Side-chain requirements for a nanobody against a Bdellovibrionales MPN domain-containing protein

The site on this MPN domain-containing protein from Bdellovibrionales poses a mixed chemical problem. Histidine, aliphatic and charged side chains lie close together on a helix flanked by loops, so a binder has to cover nonpolar surface while leaving the polar groups with either a partner or access to water.

Target sequence: MKNLSSPDSIYHHLLPHVSFEQEEFWVLAMTSHLDLIQQKCLFRGTVDHCLIHPRDIFRYALSVNATGIVLVHTHPSGLSTPSHEDILVTKDLVAAAKLMKIPIWDHIIFTSADYFSFKKKHLL

Starting nanobody (VHH) sequence: QVQLVESGGGLVQAGGSLRLSCVVSGSTLGYPSMGWYRQAPGKQRELVAAIITEDDIFYVDSVKGRFTISKDNAKKTVYLQMNSLKPEDTADYFCNLGRKYYGVKMVWGQGTQVTVSS

This is the structural model for those sequences.
């Protein structure tokens, strides 16, 4: 199993798998030791409509018996800073994660050049 | 259907203050958060400050302690109080409403220009 214990390790691991042609939203299912169980792109599409819902995230996490998860989404614009909508959605997902007992270890925004970690910026 | 009109920009000396206003017309149902963004010449539009929820306010590090976001629900207005302005704060400033999971993104307004001279 690949250990993904830092935003930098997650970025370099997942970067070859993502596309910046459209916004993508990924879930990385993890063990309690931060080993990767499985990963999946749950959504790929236009930025005009957000279709991500807690049920989609946790349906996947439960299906692979994740102990915790990391969320990744891509910004095709090349700006890794979050929108206020990204911050709002993250707060809501963290609340849902607490009820499900499947913690969100981090949410990371990818660009082709850099990343933004919600955990490191104390937004998670 | 929802429209945003920014105002309050202008030319100000470094160290000065401005208060930006964003008047919201139309229904805000489904848009629980409000944000201020800025775009300097040659740069991408970036978030500056936001009311994420009634009790949760976000500021980027470069403006913490200097800028204050607030709202007046009776006037349907969002404010950005900018104190201790620096030349680096020079930009077009835009407000926007944010949705939770579903909704059509709002069209950006014309913004309001802030120029901070040294």
């Amino acid at each position: 199993m690949k250990n993904l214990s830092s935003p930098d390790s997650i970025y370099h691991h997942l970067l070859p798998h993502v596309s910046f042609e459209q916004e993508e939203f990924w879930v990385l299912a993890m063990t309690s030791h931060l080993d990767l169980i499985q990963q999946k792109c749950l959504f790929r599409g236009t930025v005009d409509h957000c279709l991500i819902h807690p049920r989609d995230i946790f349906r996947y996490a439960l299906s692979v018996n994740a102990t915790g998860i990391v969320l990744v989404h891509t910004h095709p614009s090349g700006l890794s800073t979050p929108s206020h909508e990204d911050i709002l959605v993250t707060k809501d997902l963290v609340a849902a994660a607490k009820l499900m007992k499947i913690p969100i270890w981090d949410h990371i925004i990818f660009t082709s050049a850099d990343y933004f970690s919600f955990k490191k910026k104390h937004l998670l | 259907q929802v429209q945003l009109v920014e105002s309050g920009g202008g030319l100000v000396q470094a160290g000065g203050s401005l208060r930006l206003s964003c008047v919201v017309s139309g229904s805000t149902l489904g848009y629980p958060s409000m944000g201020w963004y800025r775009q300097a010449p040659g740069k991408q539009r970036e978030l500056v400050a936001a009311i994420i929820t009634e009790d949760d306010i976000f500021y980027v590090d470069s403006v913490k302690g200097r800028f204050t976001i607030s709202k007046d629900n009776a006037k349907k207005t969002v404010y950005l109080q900018m104190n201790s302005l620096k030349p680096e704060d020079t930009a077009d400033y835009f407000c926007n409403l944010g949705r939770k999971y579903y909704g059509v993104k709002m069209v950006w307004g014309q913004g309001t220009q802030v120029t901070v001279s040294s």

All structures and outcomes here come from prediction rather than measurement. Residues are numbered sequentially along each chain, not by an antibody scheme, and belong to the binder unless marked as the target's.

In the starting design, framework residues Y37 and L47 surround target H84 together with A50 and I52 of CDR2 and N96 and G98 of CDR3. F58 rests against target I87 and L123, while D56 and K100 form salt bridges with target K91 and D92, respectively. Each variant is built from and compared with the current lead, the best design so far.

Variant 1. I52->V in CDR2 leaves the predicted hold on the target looser than that of the current lead. Isoleucine lies against target H84, I87 and L88, whereas valine reaches only I87 and L88. The side chain remains branched and nonpolar but is one carbon smaller, so the loss probably reflects its shorter reach. I52 is retained.

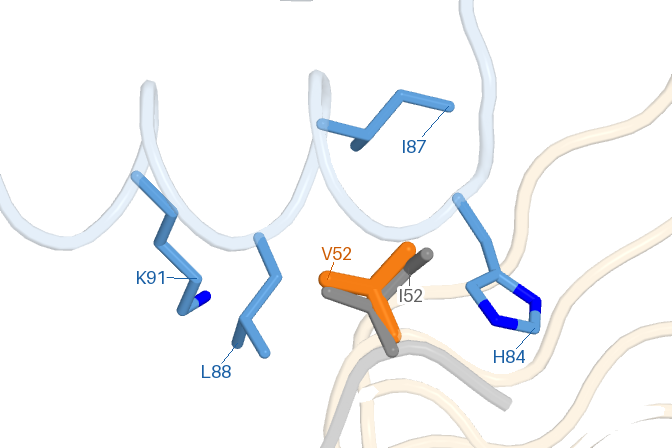
I52->V beside target H84, I87, L88 and K91, with the old side chain in gray, the new one in orange and target residues in blue. Each close-up shows one of several predicted models, with close polar atoms joined by dashes; the text counts only contacts that most of the models share.

Variant 2. For N96->I in CDR3, the computed call is worse. Both side chains contact target H84, but the surroundings change: Y37 loses a hydrogen bond to that histidine, I52 loses contact with it, and P32 leaves target L88. A new hydrogen bond from S33 to target H84 and a contact between E46 and target L79 apparently do not compensate. A polar amide may suit the histidine better, and N96 stays.

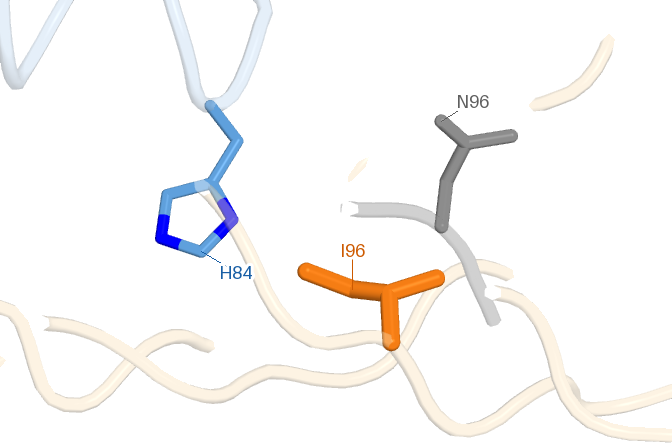
N96->I shown with target H84.

Variant 3. Calculations indicate that S33->V in CDR1 together with V104->R in CDR3 disfavors complex formation. S33 only grazes target H84 and L88, and valine makes fuller contact with both. However, V104 had rested on target H49, and arginine finds no stable partner. Elsewhere, P32 loses target L88 and E46 gains target L79. This variant cannot apportion the loss between the mutations, and neither is kept.

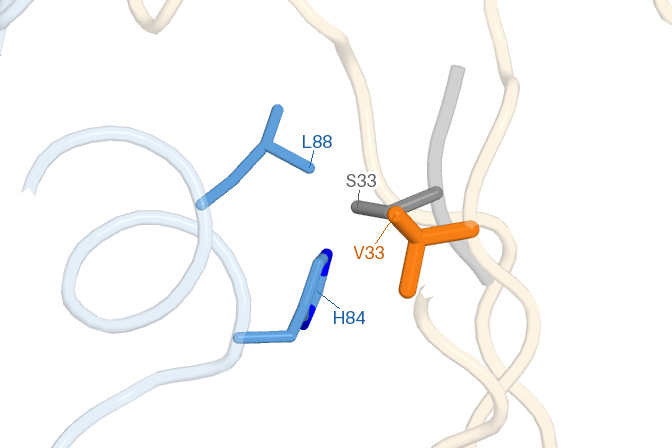
S33->V shown with target H84 and L88.

Variant 4. With F58->L in CDR2, the binder is predicted to associate far less readily than the current lead. The phenyl ring had covered target I87 and L123, and the smaller, nonplanar leucine plausibly cannot span that hydrophobic patch. The variant cannot be placed reliably on the target, so its contacts are unknown. It is discarded.

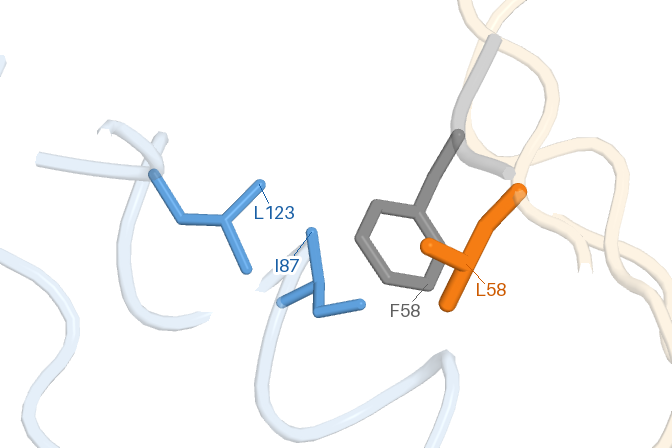
F58->L shown with target I87 and L123.

Variant 5. With I52->Y and T53->M in CDR2, the modelled hold loosens greatly. In the lead, I52 fits against target H84, I87 and L88, and T53 only brushes target L88. Both replacements are larger and could crowd the helix, but no dependable arrangement of the complex emerges to show which matters. The lead is unchanged.

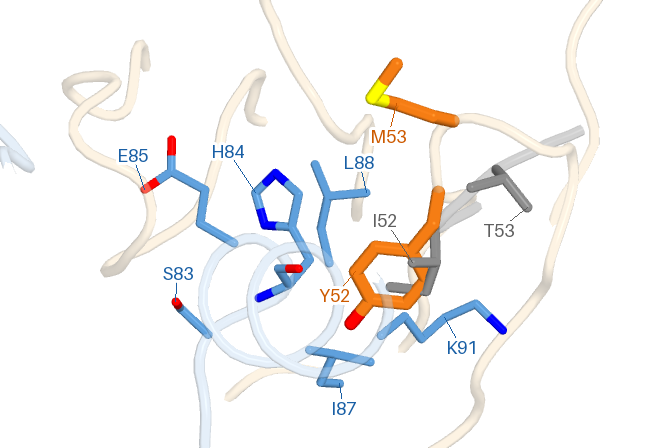
I52->Y and T53->M laid onto the earlier design's pose, with target S83, H84, E85, I87, L88 and K91.

Variant 6. S33->V alone leaves the predicted hold far looser than that of the current lead. Serine sits at the edge of target H84 and L88, and valine replaces its hydroxyl with branched, nonpolar bulk. The resulting binding geometry is uncertain, and the mutation is dropped. It is evidently unfavorable by itself, although the contacts do not explain why the penalty is milder alongside V104->R.

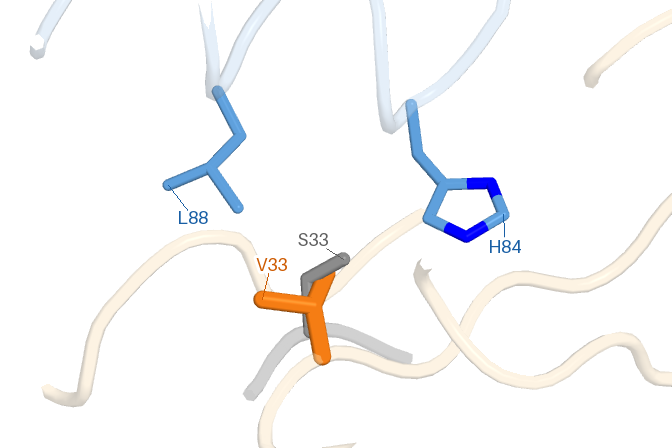
The single mutation S33->V beside target H84 and L88.

Variant 7. For G98->E in CDR3, the computed call is far worse. Glycine hydrogen-bonds to target H84 through its backbone, an approach that probably leaves little room for a side chain. Glutamate also brings negative charge near target E85. Either effect could explain why the variant yields no trustworthy model of the complex, and G98 stays.

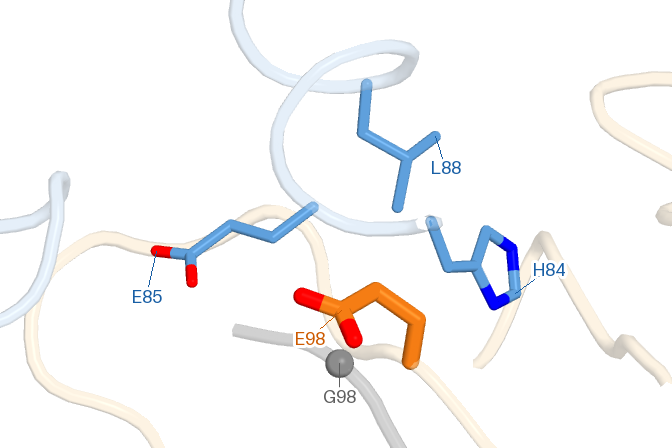
G98->E shown with target H84, E85 and L88.

Variant 8. Calculations indicate that F58->Y in CDR2 together with Y101->E in CDR3 favors complex formation. Y58 preserves the aromatic contact with target I87 and L123 while adding a hydroxyl. Y101 had only skimmed target C50, I52 and V89, and glutamate there has no persistent target contact. The contacts offer no clear reason for the gain, and neither mutation can be credited alone. Both are carried forward in the new lead.

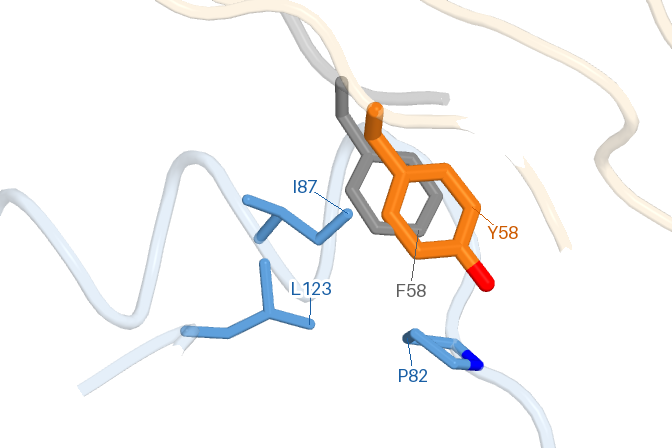
F58->Y shown with target P82, I87 and L123.

Variant 9. The R99->H variant, altered in CDR3, is expected to associate less readily than the current lead. In that lead, R99 lies against target E85 and forms both a salt bridge and a backbone hydrogen bond with it. Histidine, shorter and mostly uncharged, makes only marginal contact with target E85 and L88, and Y102 also loses target L51. The missing charge pair is a likely contributor, and R99 is retained.

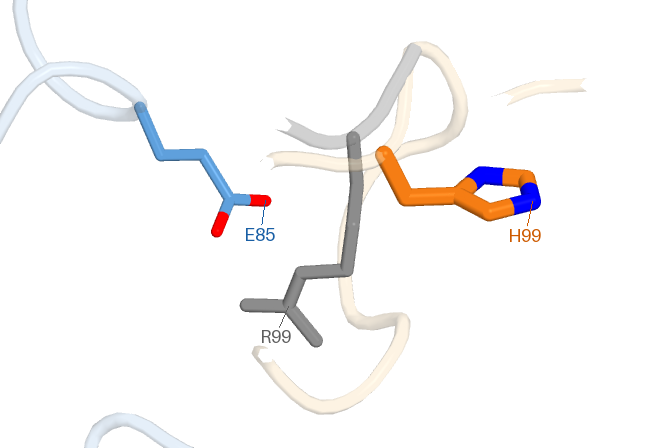
R99->H shown with target E85.

Variant 10. With S33->Y and G35->I in CDR1, the predicted hold loosens sharply. Both original residues are small and lie just within reach of target H84. Enlarging them probably fills space that the histidine needs, but the variant has no reliable placement and the two effects cannot be separated. Neither mutation is kept.

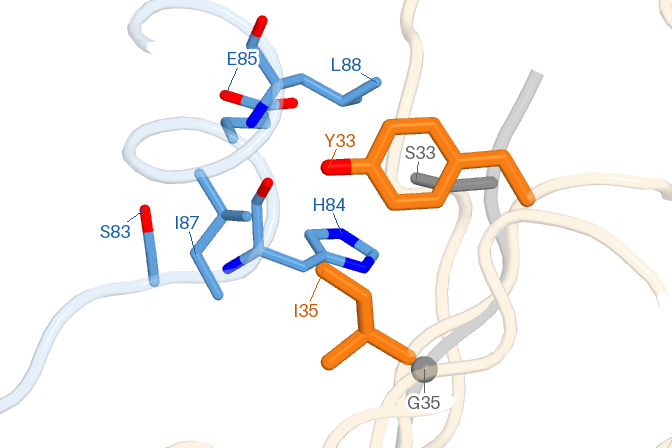
S33->Y and G35->I laid onto the earlier design's pose, with target S83, H84, E85, I87 and L88.

Variant 11. Y31->F with S33->V, both in CDR1, leaves the modelled hold looser than that of the current lead. Position 31 has no lasting target contact with either ring. V33 again presses on target H84 and L88, while P32 loses target L88 and both A50 and I52 lose target H84. This suggests that valine gains its contacts at its neighbors' expense, though an effect of F31 cannot be excluded. The lead stands.

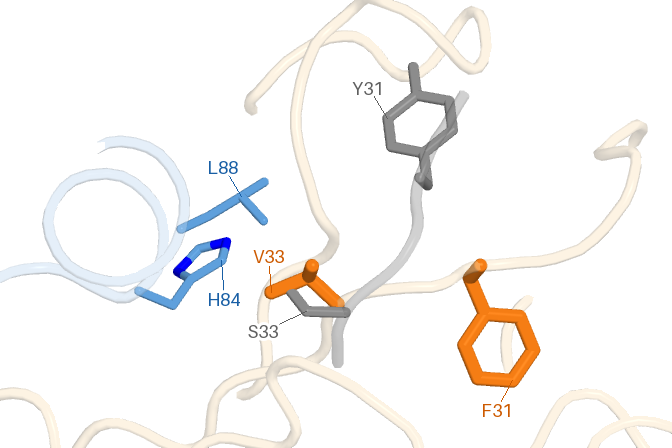
S33->V and Y31->F shown with target H84 and L88.

Variant 12. For D56->I in CDR2 with Y102->P in CDR3, the computed call is far worse. D56 had formed a salt bridge with target K91, and Y102 had lain against target L51 and I52, hydrogen-bonding to the backbone of the latter. Neither replacement keeps a steady contact, and the binder shifts on the target, gaining a hydrogen bond from S33 to target H84. The lost charge, the lost aromatic ring and proline's restriction of the loop could all contribute. Both mutations are rejected.

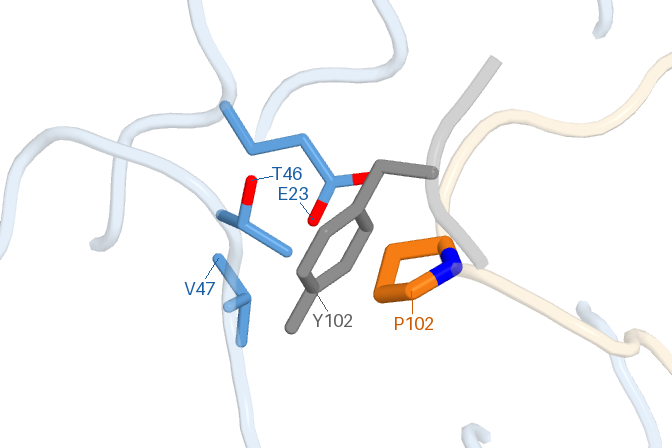
Y102->P with the old binder laid onto the new pose, showing target E23, T46 and V47.

Variant 13. Calculations indicate that G35->Q in CDR1 together with A50->P in CDR2 strongly disfavors complex formation. In the lead, A50 contacts target H84 and G35 lightly borders it. Glutamine may crowd this space, and proline may distort the backbone that lines it. With no credible structure for the complex, both remain conjectures, and the lead is unchanged.

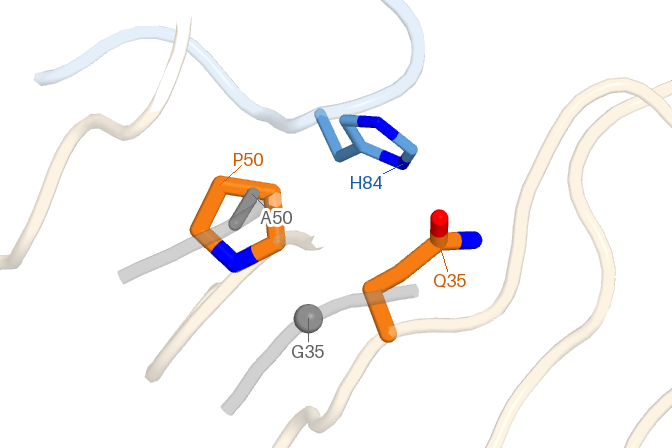
G35->Q and A50->P shown with target H84.

Variant 14. The G98->D variant is predicted to associate far less readily than the current lead. As with glutamate, no well-defined binding mode replaces the one in which the glycine backbone bonds to target H84. Shortening the acidic side chain therefore brings no rescue, and G98 stays. Because both replacements are acids, crowding cannot be distinguished from repulsion by target E85 or from lost backbone flexibility.

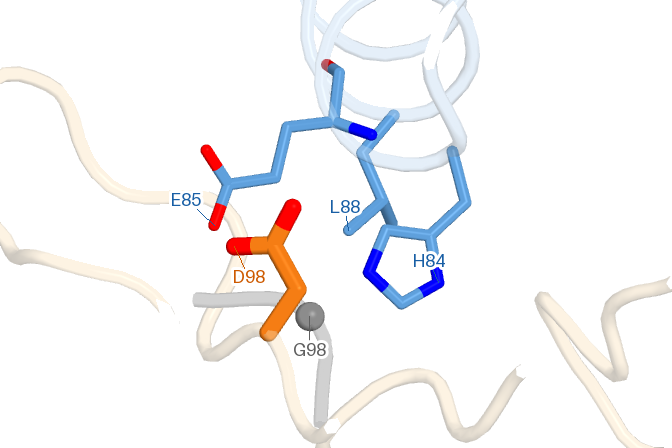
G98->D laid onto the earlier design's pose, with target H84, E85 and L88.

Variant 15. With T53->S in CDR2, the predicted hold tightens. Threonine has only a glancing contact with target K91, and serine has no stable target contact. Elsewhere, S33 gains a hydrogen bond to target H84 and Y58 reaches target P82, while I52 and N96 stop packing against target H84. Removing a methyl group thus seems to act indirectly, perhaps by letting neighboring residues settle differently. This variant becomes the current lead.

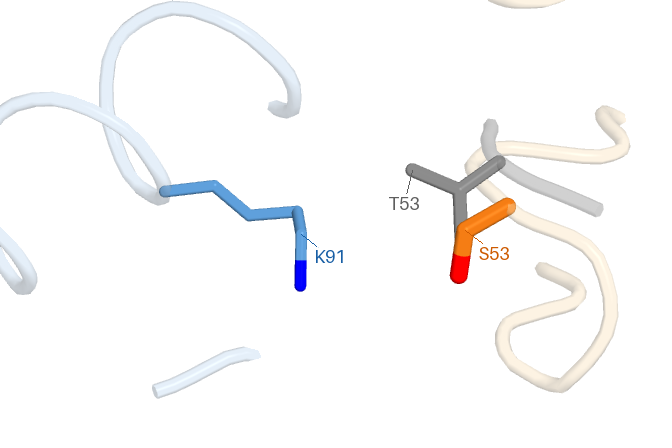
T53->S shown with target K91.

Variant 16. M34->D in CDR1 leaves the modelled hold tighter than that of the current lead. Both residues make minimal contact with target H84, so direct contact does not explain the result. Y102 gains contacts with target C50 and E85 and a hydrogen bond to target D86, while L47 no longer packs against target S83, nor R99 against target E85. The benefit may come from a repositioned CDR3. The mutation is carried forward, although this position usually faces the nanobody core, where a charge could reduce folding stability.

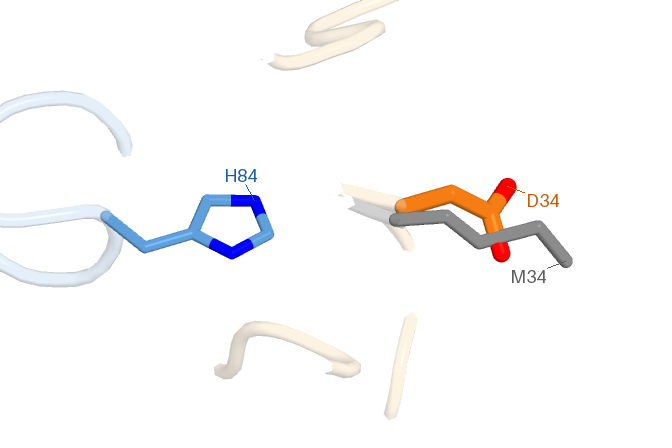
M34->D shown with target H84.

The best design overall combines M34->D, T53->S, F58->Y and Y101->E. It is predicted to bind far better than the starting design, and its interface is modelled with confidence.

Final sequence: QVQLVESGGGLVQAGGSLRLSCVVSGSTLGYPSDGWYRQAPGKQRELVAAIISEDDIYYVDSVKGRFTISKDNAKKTVYLQMNSLKPEDTADYFCNLGRKEYGVKMVWGQGTQVTVSS

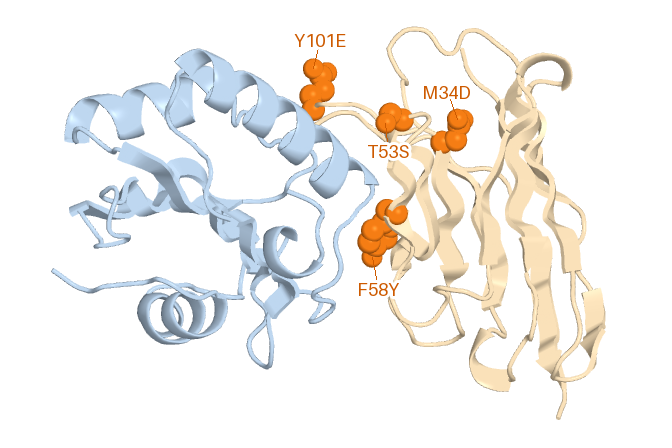
The whole final complex, with the target in pale blue, the binder in pale orange and the side chains that differ from the start as orange spheres.

The predictions favor a binder that encloses target H84 with small or hydrogen-bonding residues. In the final model, S33 and N96 hydrogen-bond to this histidine, Y37 bonds to its backbone, and L47 and A50 supply nonpolar contact. The adjacent hydrophobic surface is best served by isoleucine at 52, against target I87 and L88, and an aromatic ring at 58, against target P82, I87 and L123. Serine is preferred to threonine at 53 and aspartate to methionine at 34, apparently for indirect reasons.

Around this center, the favored design pairs D56 with target K91 and D61 with target K121, and sets K100 against target L88 and D92. Y102 lies across target V47, C50, E85, D86 and V89, and G103 makes a backbone hydrogen bond with target V47. None of these outer positions is tested in isolation, so the case for keeping them rests mainly on the modelled contacts.

The predictions disfavor valine at 33 or 52, leucine at 58, isoleucine at 96, an acid in place of G98 and histidine in place of R99. Paired mutations also argue against adding bulk at 33 and 35 or at 52 and 53, combining glutamine at 35 with proline at 50, and giving up D56 and Y102 together. Above all, they favor leaving room around target H84 and offering it polar partners.